Scientist: The target is an SRPBCC family protein from Alphaproteobacteria, possibly just one domain of it: MKGAIMDVEVSVIIPFAAEKVWTLVGGFNLLPAISSGCVTSTLEDGGRVRVLTNKDGSILWERMLSFDDAARQLSYLITDSKGFSSAYDVGYIGTVKVCEKDKHTAIFLYKGDFEPTPGTTVEAARAAVNAFAQDCAKGIERVLQRLEKR

The starting minibinder has 63 residues: MSELLKEFKKAAEELKRALDSDDEGGIVELLAINKDFLRERPDDEDNKEFNKIQKELVEILAR

Structure prediction before any mutation:
């Protein structure tokens, strides 16, 4: 069987204005500030590639595929990996979008388009993308709450 | 591009000093400058300097 192609979408409400959320999330280099599993992000190729070092020792190379500031959307592709053991790997396309729900509330939309790694069930693949999106959403809220305080 | 890097460095220094204050305006400005800098496709020298500065800043934001 051809590997199944998955499209997993996650939506999380964040109690901050969409523009505040987007100025954080739209910073391609800032993933370590919002993802608990990511330790560092080093930029290459004029900022088009982020090289991520994760807590488990794995490394990911992710190339920005698109950036639309007006639509508050970006997408990226995992182009290379080292030691990365996950429901997905090279070829994964992540898409981030921030929508306004109201004046003080945003919707964080995350989508993963990928072929699951061998032996990964559909359920495990969906759970992995959801866990990443939920973790990032918590990080976004934590950063924005801390930056607003005293 | 060198101008944006100077603005980023200045804003990052201000954020470091203002961590115990409620300067939401300064924080939003820093994040916007960061986003703008990355969109402008910095040259190799600016990218190297940016990587030096942003690593510390990301760590501060993650606290």
């Amino acid at each position: 069987m051809k590997g199944a192609i998955m499209d997993v979408e996650v939506s999380v409400i964040i109690p901050f204005a969409a523009e505040k959320v987007w100025t954080l999330v739209g910073g391609f280099n800032l993933l370590p500030a919002i993802s608990s599993g990511c330790v560092t992000s080093t930029l290459e190729d004029g900022g088009r590639v982020r090289v991520l070092t994760n807590k488990d020792g794995s490394i990911l190379w992710e190339r920005m595929l698109s950036f639309d500031d007006a639509a508050r959307q970006l997408s990226y592709l995992i182009t290379d990996s080292k030691g990365f053991s996950s429901a997905y790997d090279v070829g994964y396309i992540g898409t981030v979008k921030v929508c306004e729900k109201d004046k003080h509330t945003a919707i964080f939309l995350y989508k993963g388009d990928f072929e699951p790694t061998p032996g990964t069930t559909v359920e495990a693949a969906r759970a992995a993308v959801n866990a990443f999106a939920q973790d990032c959403a918590k990080g976004i809220e934590r950063v924005l709450q801390r930056l607003e305080k005293r | 591009m060198s101008e944006l890097l100077k603005e980023f460095k200045k804003a990052a220094e201000e954020l470091k000093r203002a961590l115990d204050s409620d300067d939401e305006g300064g924080i939003v400005e820093l994040l916007a400058i960061n986003k703008d800098f990355l969109r402008e496709r910095p040259d190799d020298e600016d990218n190297k300097e940016f990587n030096k500065i942003q690593k510390e800043l990301v760590e501060i934001l993650a606290r």

Where do they meet?

Colleague: The binder's second and third helices, and the loop between them, lie against a target surface running from Trp22 to Ala33 and from Val39 to Arg48, with Phe67, Asp69, Arg146 and Leu147 at its edges. The structures and outcomes are all computed, with no experiment behind them.

Scientist: Each step is compared with the parent, the best design so far. What does Q54H do?

Colleague: It ranks lower. The binder's Gln54, in helix 3, packs against target Asn29 and hydrogen-bonds to both that residue and the backbone of Ser41. With histidine, no reliable complex is predicted. A shorter, stiffer side chain probably cannot bridge the same partners.

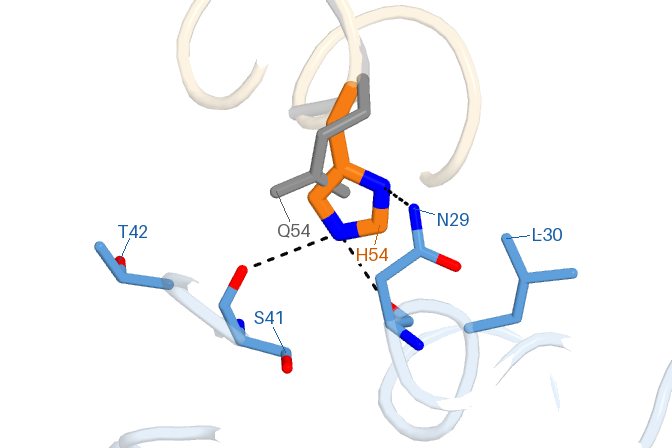
Q54H near target Asn29 and Ser41, with the old side chain gray, the new one orange and target residues blue. These views use one predicted model apiece and draw its polar contacts as dashes; the text goes by what most predictions agree on, which may be fewer bonds.

Scientist: And A32L/L61I?

Colleague: That ranks far lower. The binder's Ala32 only grazes target Thr23, while its Leu61, late in helix 3, rests against target Ala33 and Leu147. The variant's placement is uncertain, so I cannot say whether added bulk at 32 or altered branching at 61 matters more.

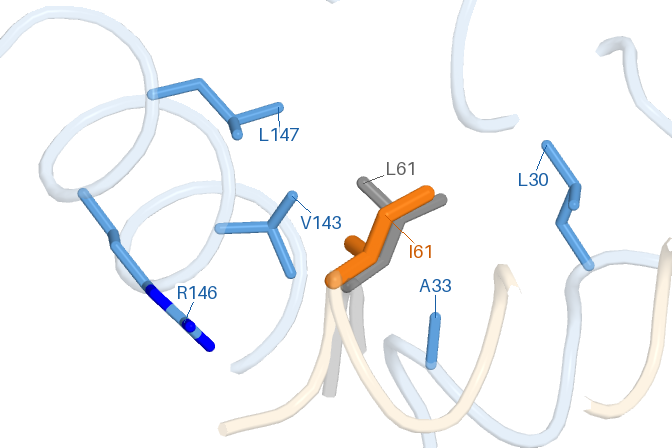
L61I among target Ala33, Arg146 and Leu147.

Scientist: How does L15E/L31F fare?

Colleague: Far lower in rank, with no dependable docking. The binder's Leu15 has no lasting target contact, but a charge there might disturb how helix 1 packs within the binder. Its Leu31, in helix 2, sits against target Thr23 and Leu24, where a rigid ring may fit poorly.

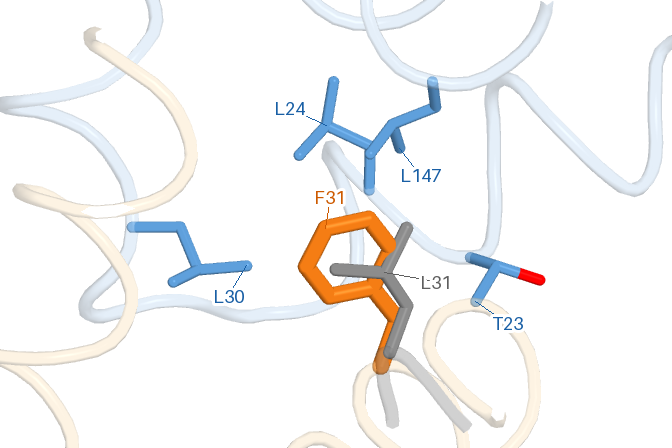
L31F beside target Thr23 and Leu24.

Scientist: What about I27M/L31F?

Colleague: This pair ranks far lower too, and its binding mode is unresolved. The binder's Ile27 makes a hydrophobic contact with target Leu147 in the parent. The recurrence of Phe31 casts suspicion on it, though it is never tested alone.

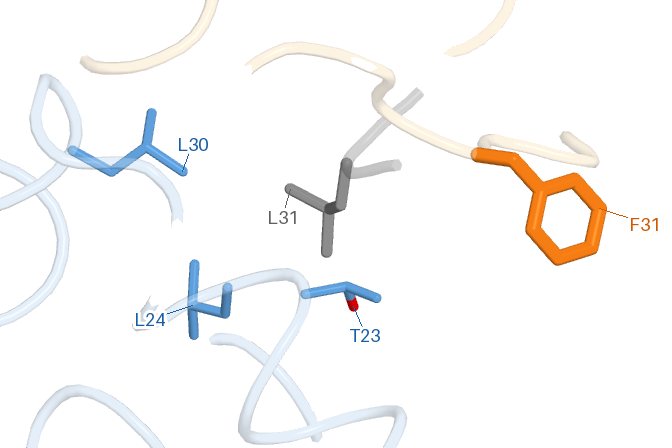
L31F, laid onto the parent's pose, near target Thr23, Leu24 and Leu30.

Scientist: Next is R39L/A62F/R63Y.

Colleague: The ranking falls sharply. The binder's Arg39 lies against target Phe67 and forms a salt bridge with Asp69, which leucine cannot do. At the binder's tail, Ala62 hardly reaches the target, and the backbone of Arg63 bonds to target Arg146. Without a trustworthy model, the lost charges cannot be weighed against the added rings.

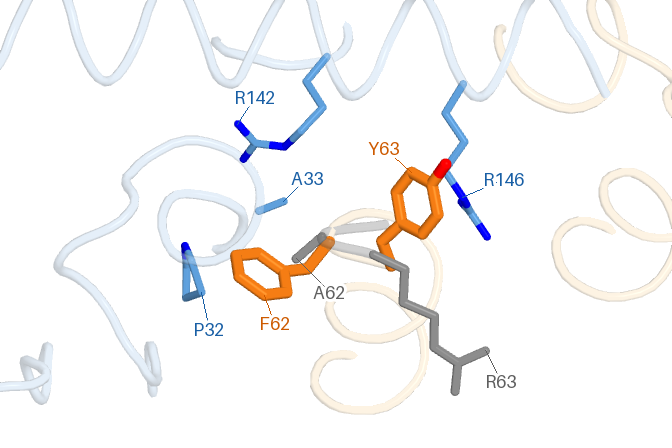
A62F and R63Y near target Pro32, Ala33 and Arg146.

Scientist: What comes of R41E/L61V?

Colleague: It ranks lower. The binder's Arg41, in the connecting loop, lies against the like-charged target Arg48, so glutamate looks reasonable on paper. Valine, however, shortens the side chain reaching target Ala33 and Leu147. No clear pose emerges, and either mutation could be responsible.

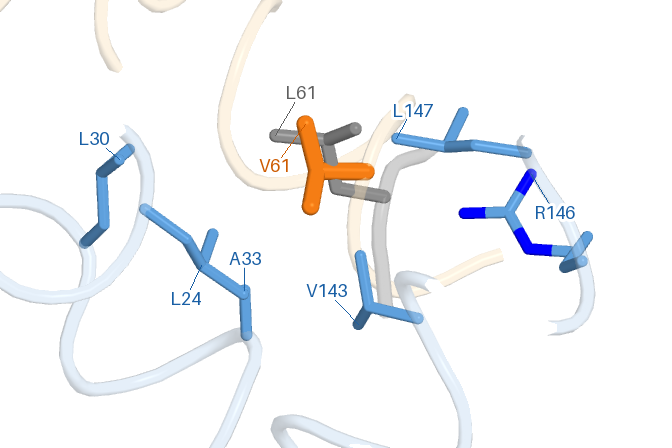
L61V facing target Ala33, Val143 and Leu147.

Scientist: And K35L?

Colleague: Lower than the parent. The binder's Lys35 stretches from helix 2 across target Trp22, Thr23, Gly26 and Phe67, and forms a salt bridge with Asp69. Leucine keeps only Thr23 and Gly26, and the binder's Gln54 also loses its bond to target Ser41. I infer that this spot needs a polar group as well as packing.

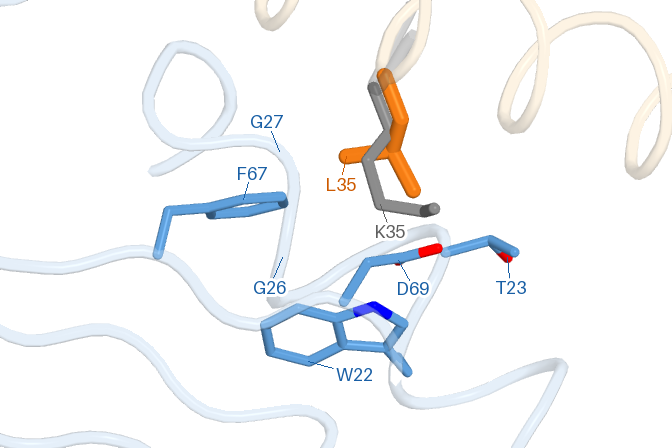
K35L among target Trp22, Thr23, Gly26, Phe67 and Asp69.

Scientist: How about N47M?

Colleague: This ranks higher and becomes the parent. The binder's Asn47, early in helix 3, hydrogen-bonds to the backbone of target Leu43. Methionine gives that up and lies across target Leu43, Gly46 and Gly47. Glycines leave their backbone exposed, and covering it with a flexible nonpolar chain seems worth more than the bond. Elsewhere, the binder's Lys55 settles against target Thr42, while its Leu38 leaves target Gly27 and Phe28.

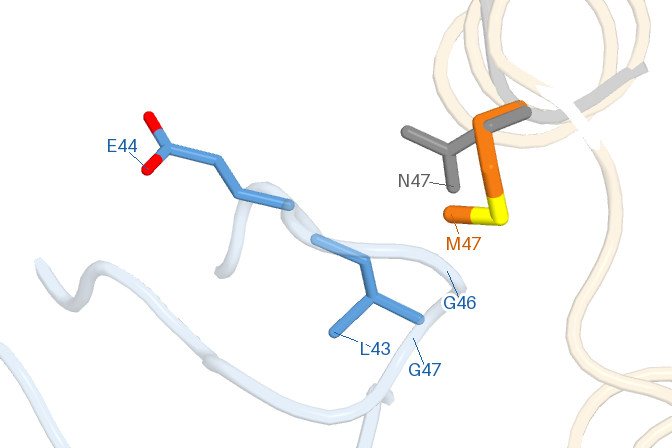
N47M beside target Leu43, Gly46 and Gly47.

Scientist: What does D23N/N34Q/N51I do?

Colleague: It ranks much lower, with no credible pose. The binder's Asp23 makes no consistent contact, but its Asn34 bonds to target Asn29, and its Asn51 to the backbone of target Leu43. Glutamine changes the reach at 34, and isoleucine has no polar group to offer at 51. Either might undo the fit.

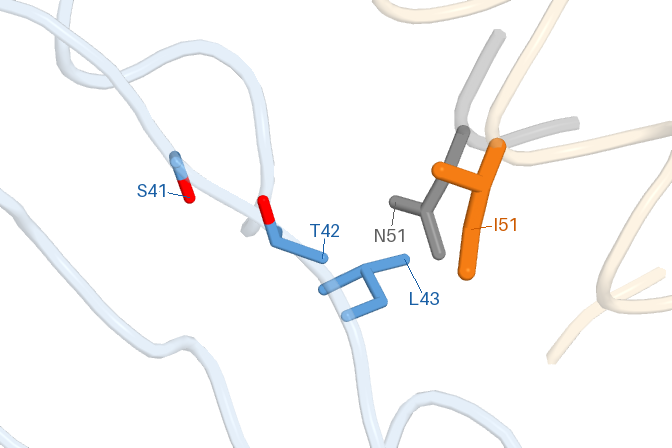
N51I against target Ser41, Thr42 and Leu43.

Scientist: Then L19F/K35Y/L38I?

Colleague: A steep drop in rank. The binder's Leu19 is marginal to the interface. Tyrosine removes the charge that pairs with target Asp69, and isoleucine puts a helix-disfavoring branch where the binder's Leu38 meets target Leu43. The complex is too uncertain to separate these effects.

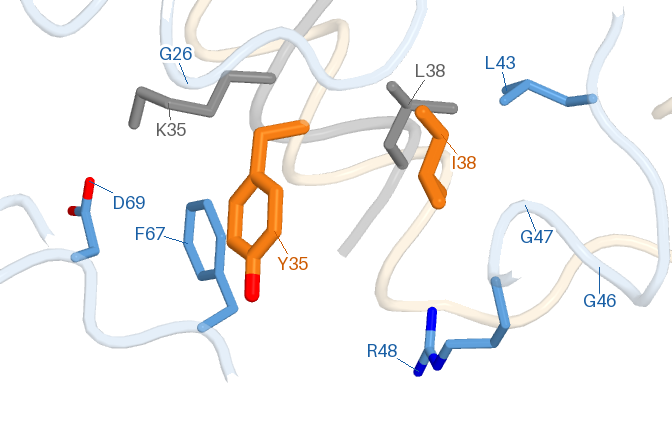
K35Y and L38I near target Gly26, Leu43, Phe67 and Asp69.

Scientist: Where does L38S/M47I/R63D land?

Colleague: Far below the parent. On the binder, Ser38 only brushes target Leu43 and loses the backbone bond to Arg48, while Ile47 covers target Leu43 and Gly46 but misses Gly47. Asp63 gains a backbone bond to target Arg146. Thinner packing around target Leu43 is a plausible cause, especially as the binder's Asn51 also stops packing there.

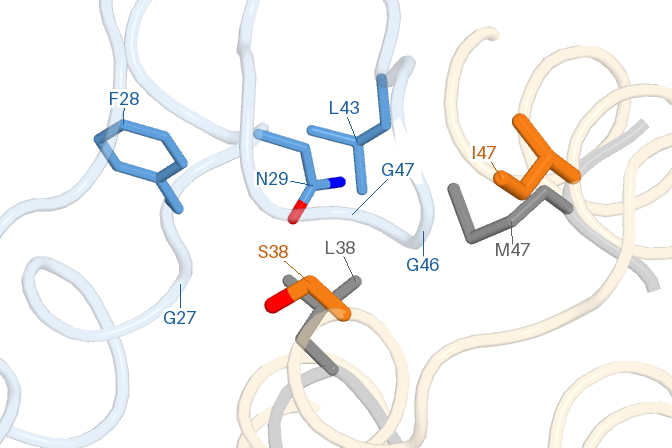
L38S and M47I around target Phe28, Leu43, Gly46 and Gly47.

Scientist: And L38R?

Colleague: It ranks far lower. The arginine leaves target Leu43 and extends to Gly47, Met64 and Phe67, placing a charge in largely nonpolar surroundings, which is probably costly. The binder's Gln54 also trades its bond to the side chain of target Asn29 for one to the backbone.

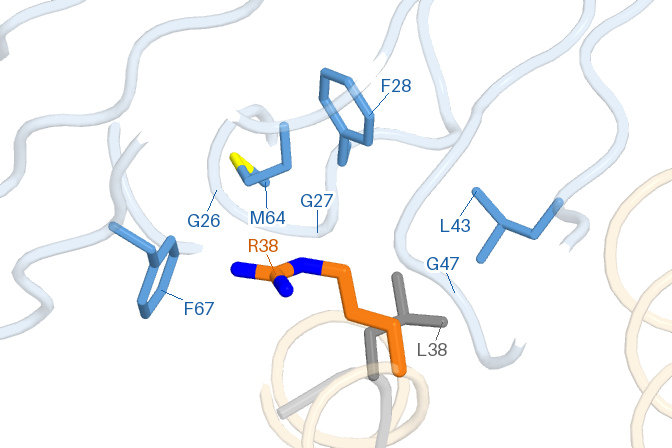
L38R near target Leu43, Gly47, Met64 and Phe67.

Scientist: What of I27A/L31M/M47Q?

Colleague: The rank is much lower, and the binder has no well-defined placement. All three mutations alter hydrophobic contacts: alanine shrinks the one with target Leu147, methionine reshapes the one with Thr23 and Leu24, and glutamine brings a polar tip to Leu43. Their separate costs are unknown.

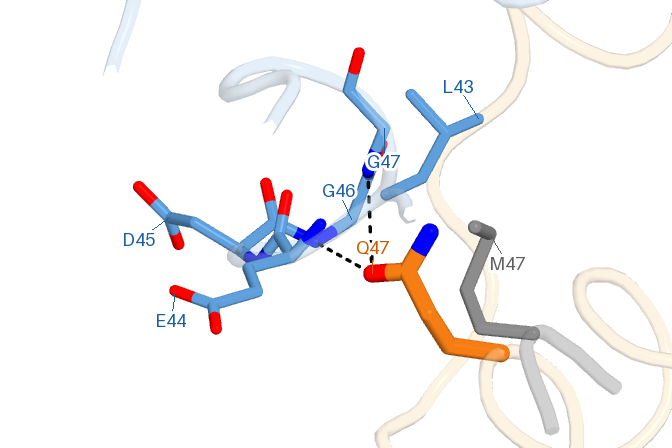
M47Q beside target Leu43, Gly46 and Gly47.

Scientist: How does D22N/L31V compare?

Colleague: It ranks far lower. The binder's Asp22, in a loop, lies against target Arg150, whereas neutral asparagine just skims Lys149. Valine at 31 scarcely reaches target Thr23 and Leu24, and the binder's Leu38 slips off target Leu43. The loosening seems to spread beyond the mutated positions.

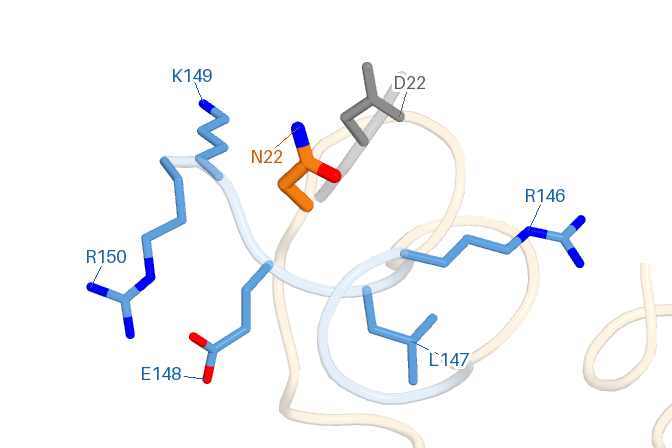
D22N near target Lys149 and Arg150.

Scientist: Next, L38M/A62K.

Colleague: That ranks higher, so both mutations carry forward. The binder's Met38 exchanges target Leu43 for Gly27, Phe28 and Phe67, keeping its backbone bond to Arg48. It reaches Phe67 as arginine does, but without a charge. Where alanine hardly touched, the binder's Lys62 lies along target Pro32 and bonds to the backbone of Val39. Either could supply the gain, which comes even though the binder's Glu24 loses a salt bridge to target Lys20 and its Leu31 leaves target Thr23.

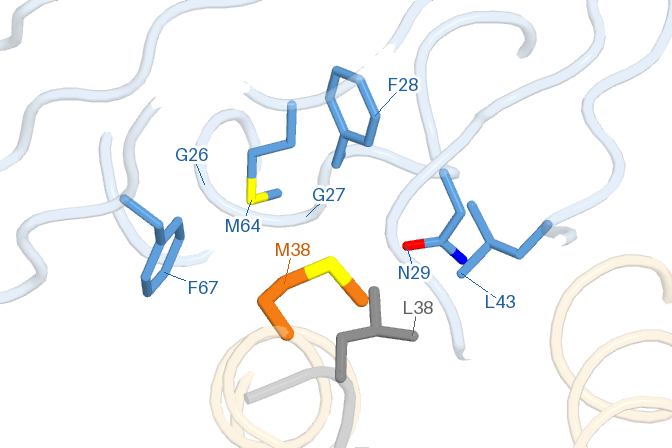
L38M among target Gly27, Phe28 and Phe67.

Scientist: And V28H?

Colleague: Its rank is far lower. The binder's Val28, in helix 2, only grazes target Leu147. Histidine picks up target Lys20, but the binder's Gln54 and Lys62 lose their bonds to target Asn29 and Val39. The larger ring may nudge the whole binder out of register.

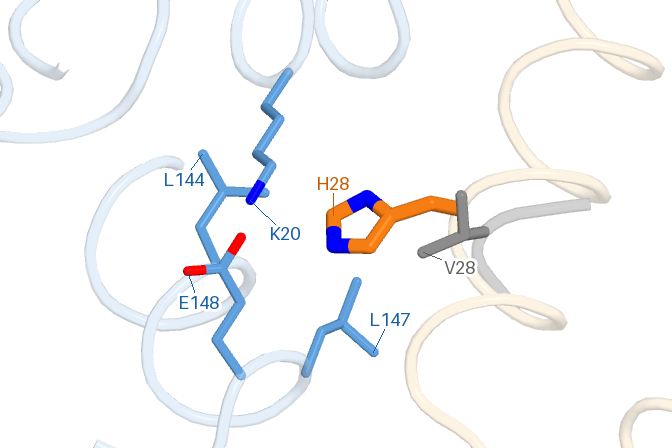
V28H near target Lys20 and Leu147.

Scientist: What happens with R39L/E40R/Q54Y?

Colleague: The design ranks far lower. The binder's Leu39 keeps target Phe67 but forfeits the salt bridge to Asp69, and position 40 remains peripheral. Its Tyr54 rests against target Asn29 and Ser41 without glutamine's hydrogen bonds, while its Lys55 and Lys62 lose theirs too. That fits the Q54H result, though the blame here cannot be divided.

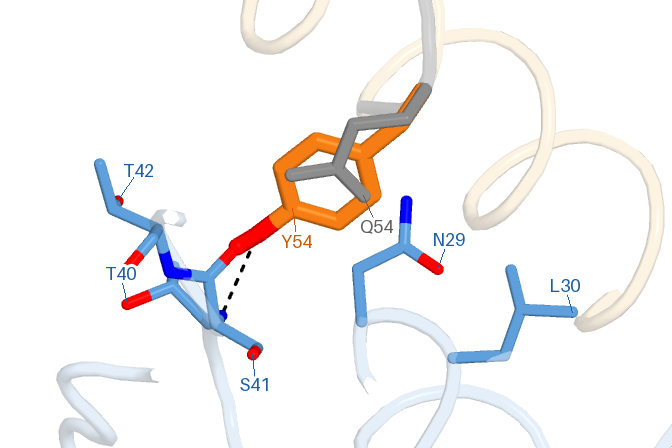
Q54Y beside target Asn29 and Ser41.

Scientist: How about I27L/K35H/P42T?

Colleague: It ranks higher and takes over as parent. The binder's Leu27 keeps the contact with target Leu147. Its His35 replaces the salt bridge with hydrogen bonds to target Trp22, Asp69 and the backbone of Thr23, suggesting that polar pairing can serve there without a full charge. Its Thr42 bonds backbone to backbone with target Gly46, where proline only packed. The binder's Arg41 also escapes target Arg48 and forms a salt bridge with Asp45. No single mutation can take the credit.

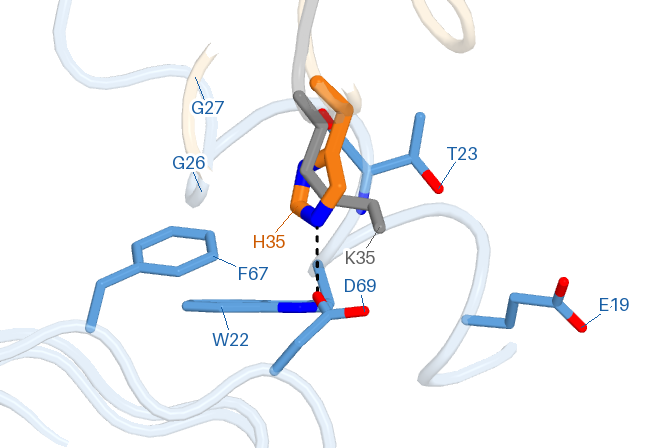
K35H among target Trp22, Thr23, Gly26 and Asp69.

Scientist: And L27I/K55F/R63Q?

Colleague: Much lower in rank, so the parent stays. Restoring isoleucine at 27 preserves the contact with target Leu147. The binder's Phe55 still touches target Thr42 but cannot make lysine's hydrogen bond, and its Gln63 loses the backbone bond to target Arg146. Its Met38 also leaves target Phe67 and Arg48. These losses may add up.

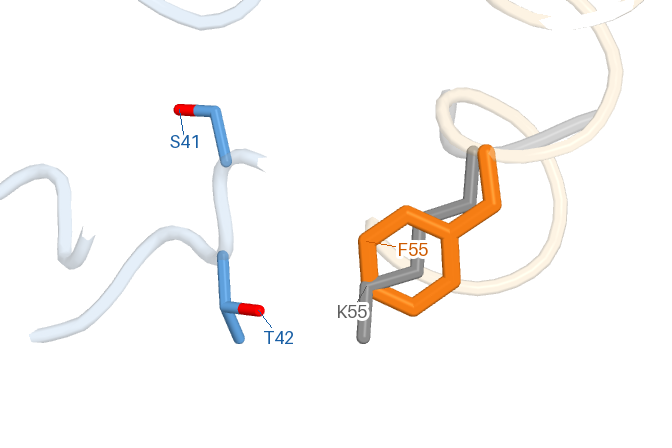
K55F beside target Ser41 and Thr42.

Scientist: Which design is best overall?

Colleague: The one carrying I27L/K35H/L38M/P42T/N47M/A62K. It ranks far higher than the start, and its interface is predicted with confidence: MSELLKEFKKAAEELKRALDSDDEGGLVELLAINHDFMRERTDDEDMKEFNKIQKELVEILKR

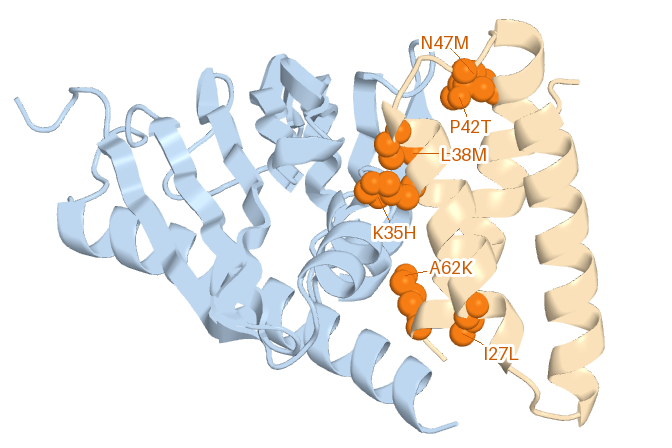
The final complex, with the target pale blue, the binder pale orange and side chains that differ from the start as orange spheres.

Scientist: So what does this target want from a binder?

Colleague: The predictions favor flexible nonpolar side chains on two neighboring patches: methionine at binder position 47 over target Leu43 and Gly46, and methionine at 38 against target Gly27, Phe28 and Phe67. Leucines at 27 and 61 cover target Leu147 and Ala33.

Around these, they favor well-placed polar groups. The binder's Gln54 bridges target Asn29 and Ser41, its His35 and Arg39 engage target Asp69, and its Arg41 pairs with target Asp45. The binder's Asn34, Asn51, Lys55 and Lys62 add hydrogen bonds, as do the backbones of its loop and tail.

The clearest things to avoid, each tested alone, are arginine at 38, histidine at 28 or 54, and leucine at 35. Replacing the binder's Leu31 or Leu61, or swapping its polar contacts for hydrophobic ones at 39, 51 or 55, also looks unfavorable, though that evidence comes only from combined mutations.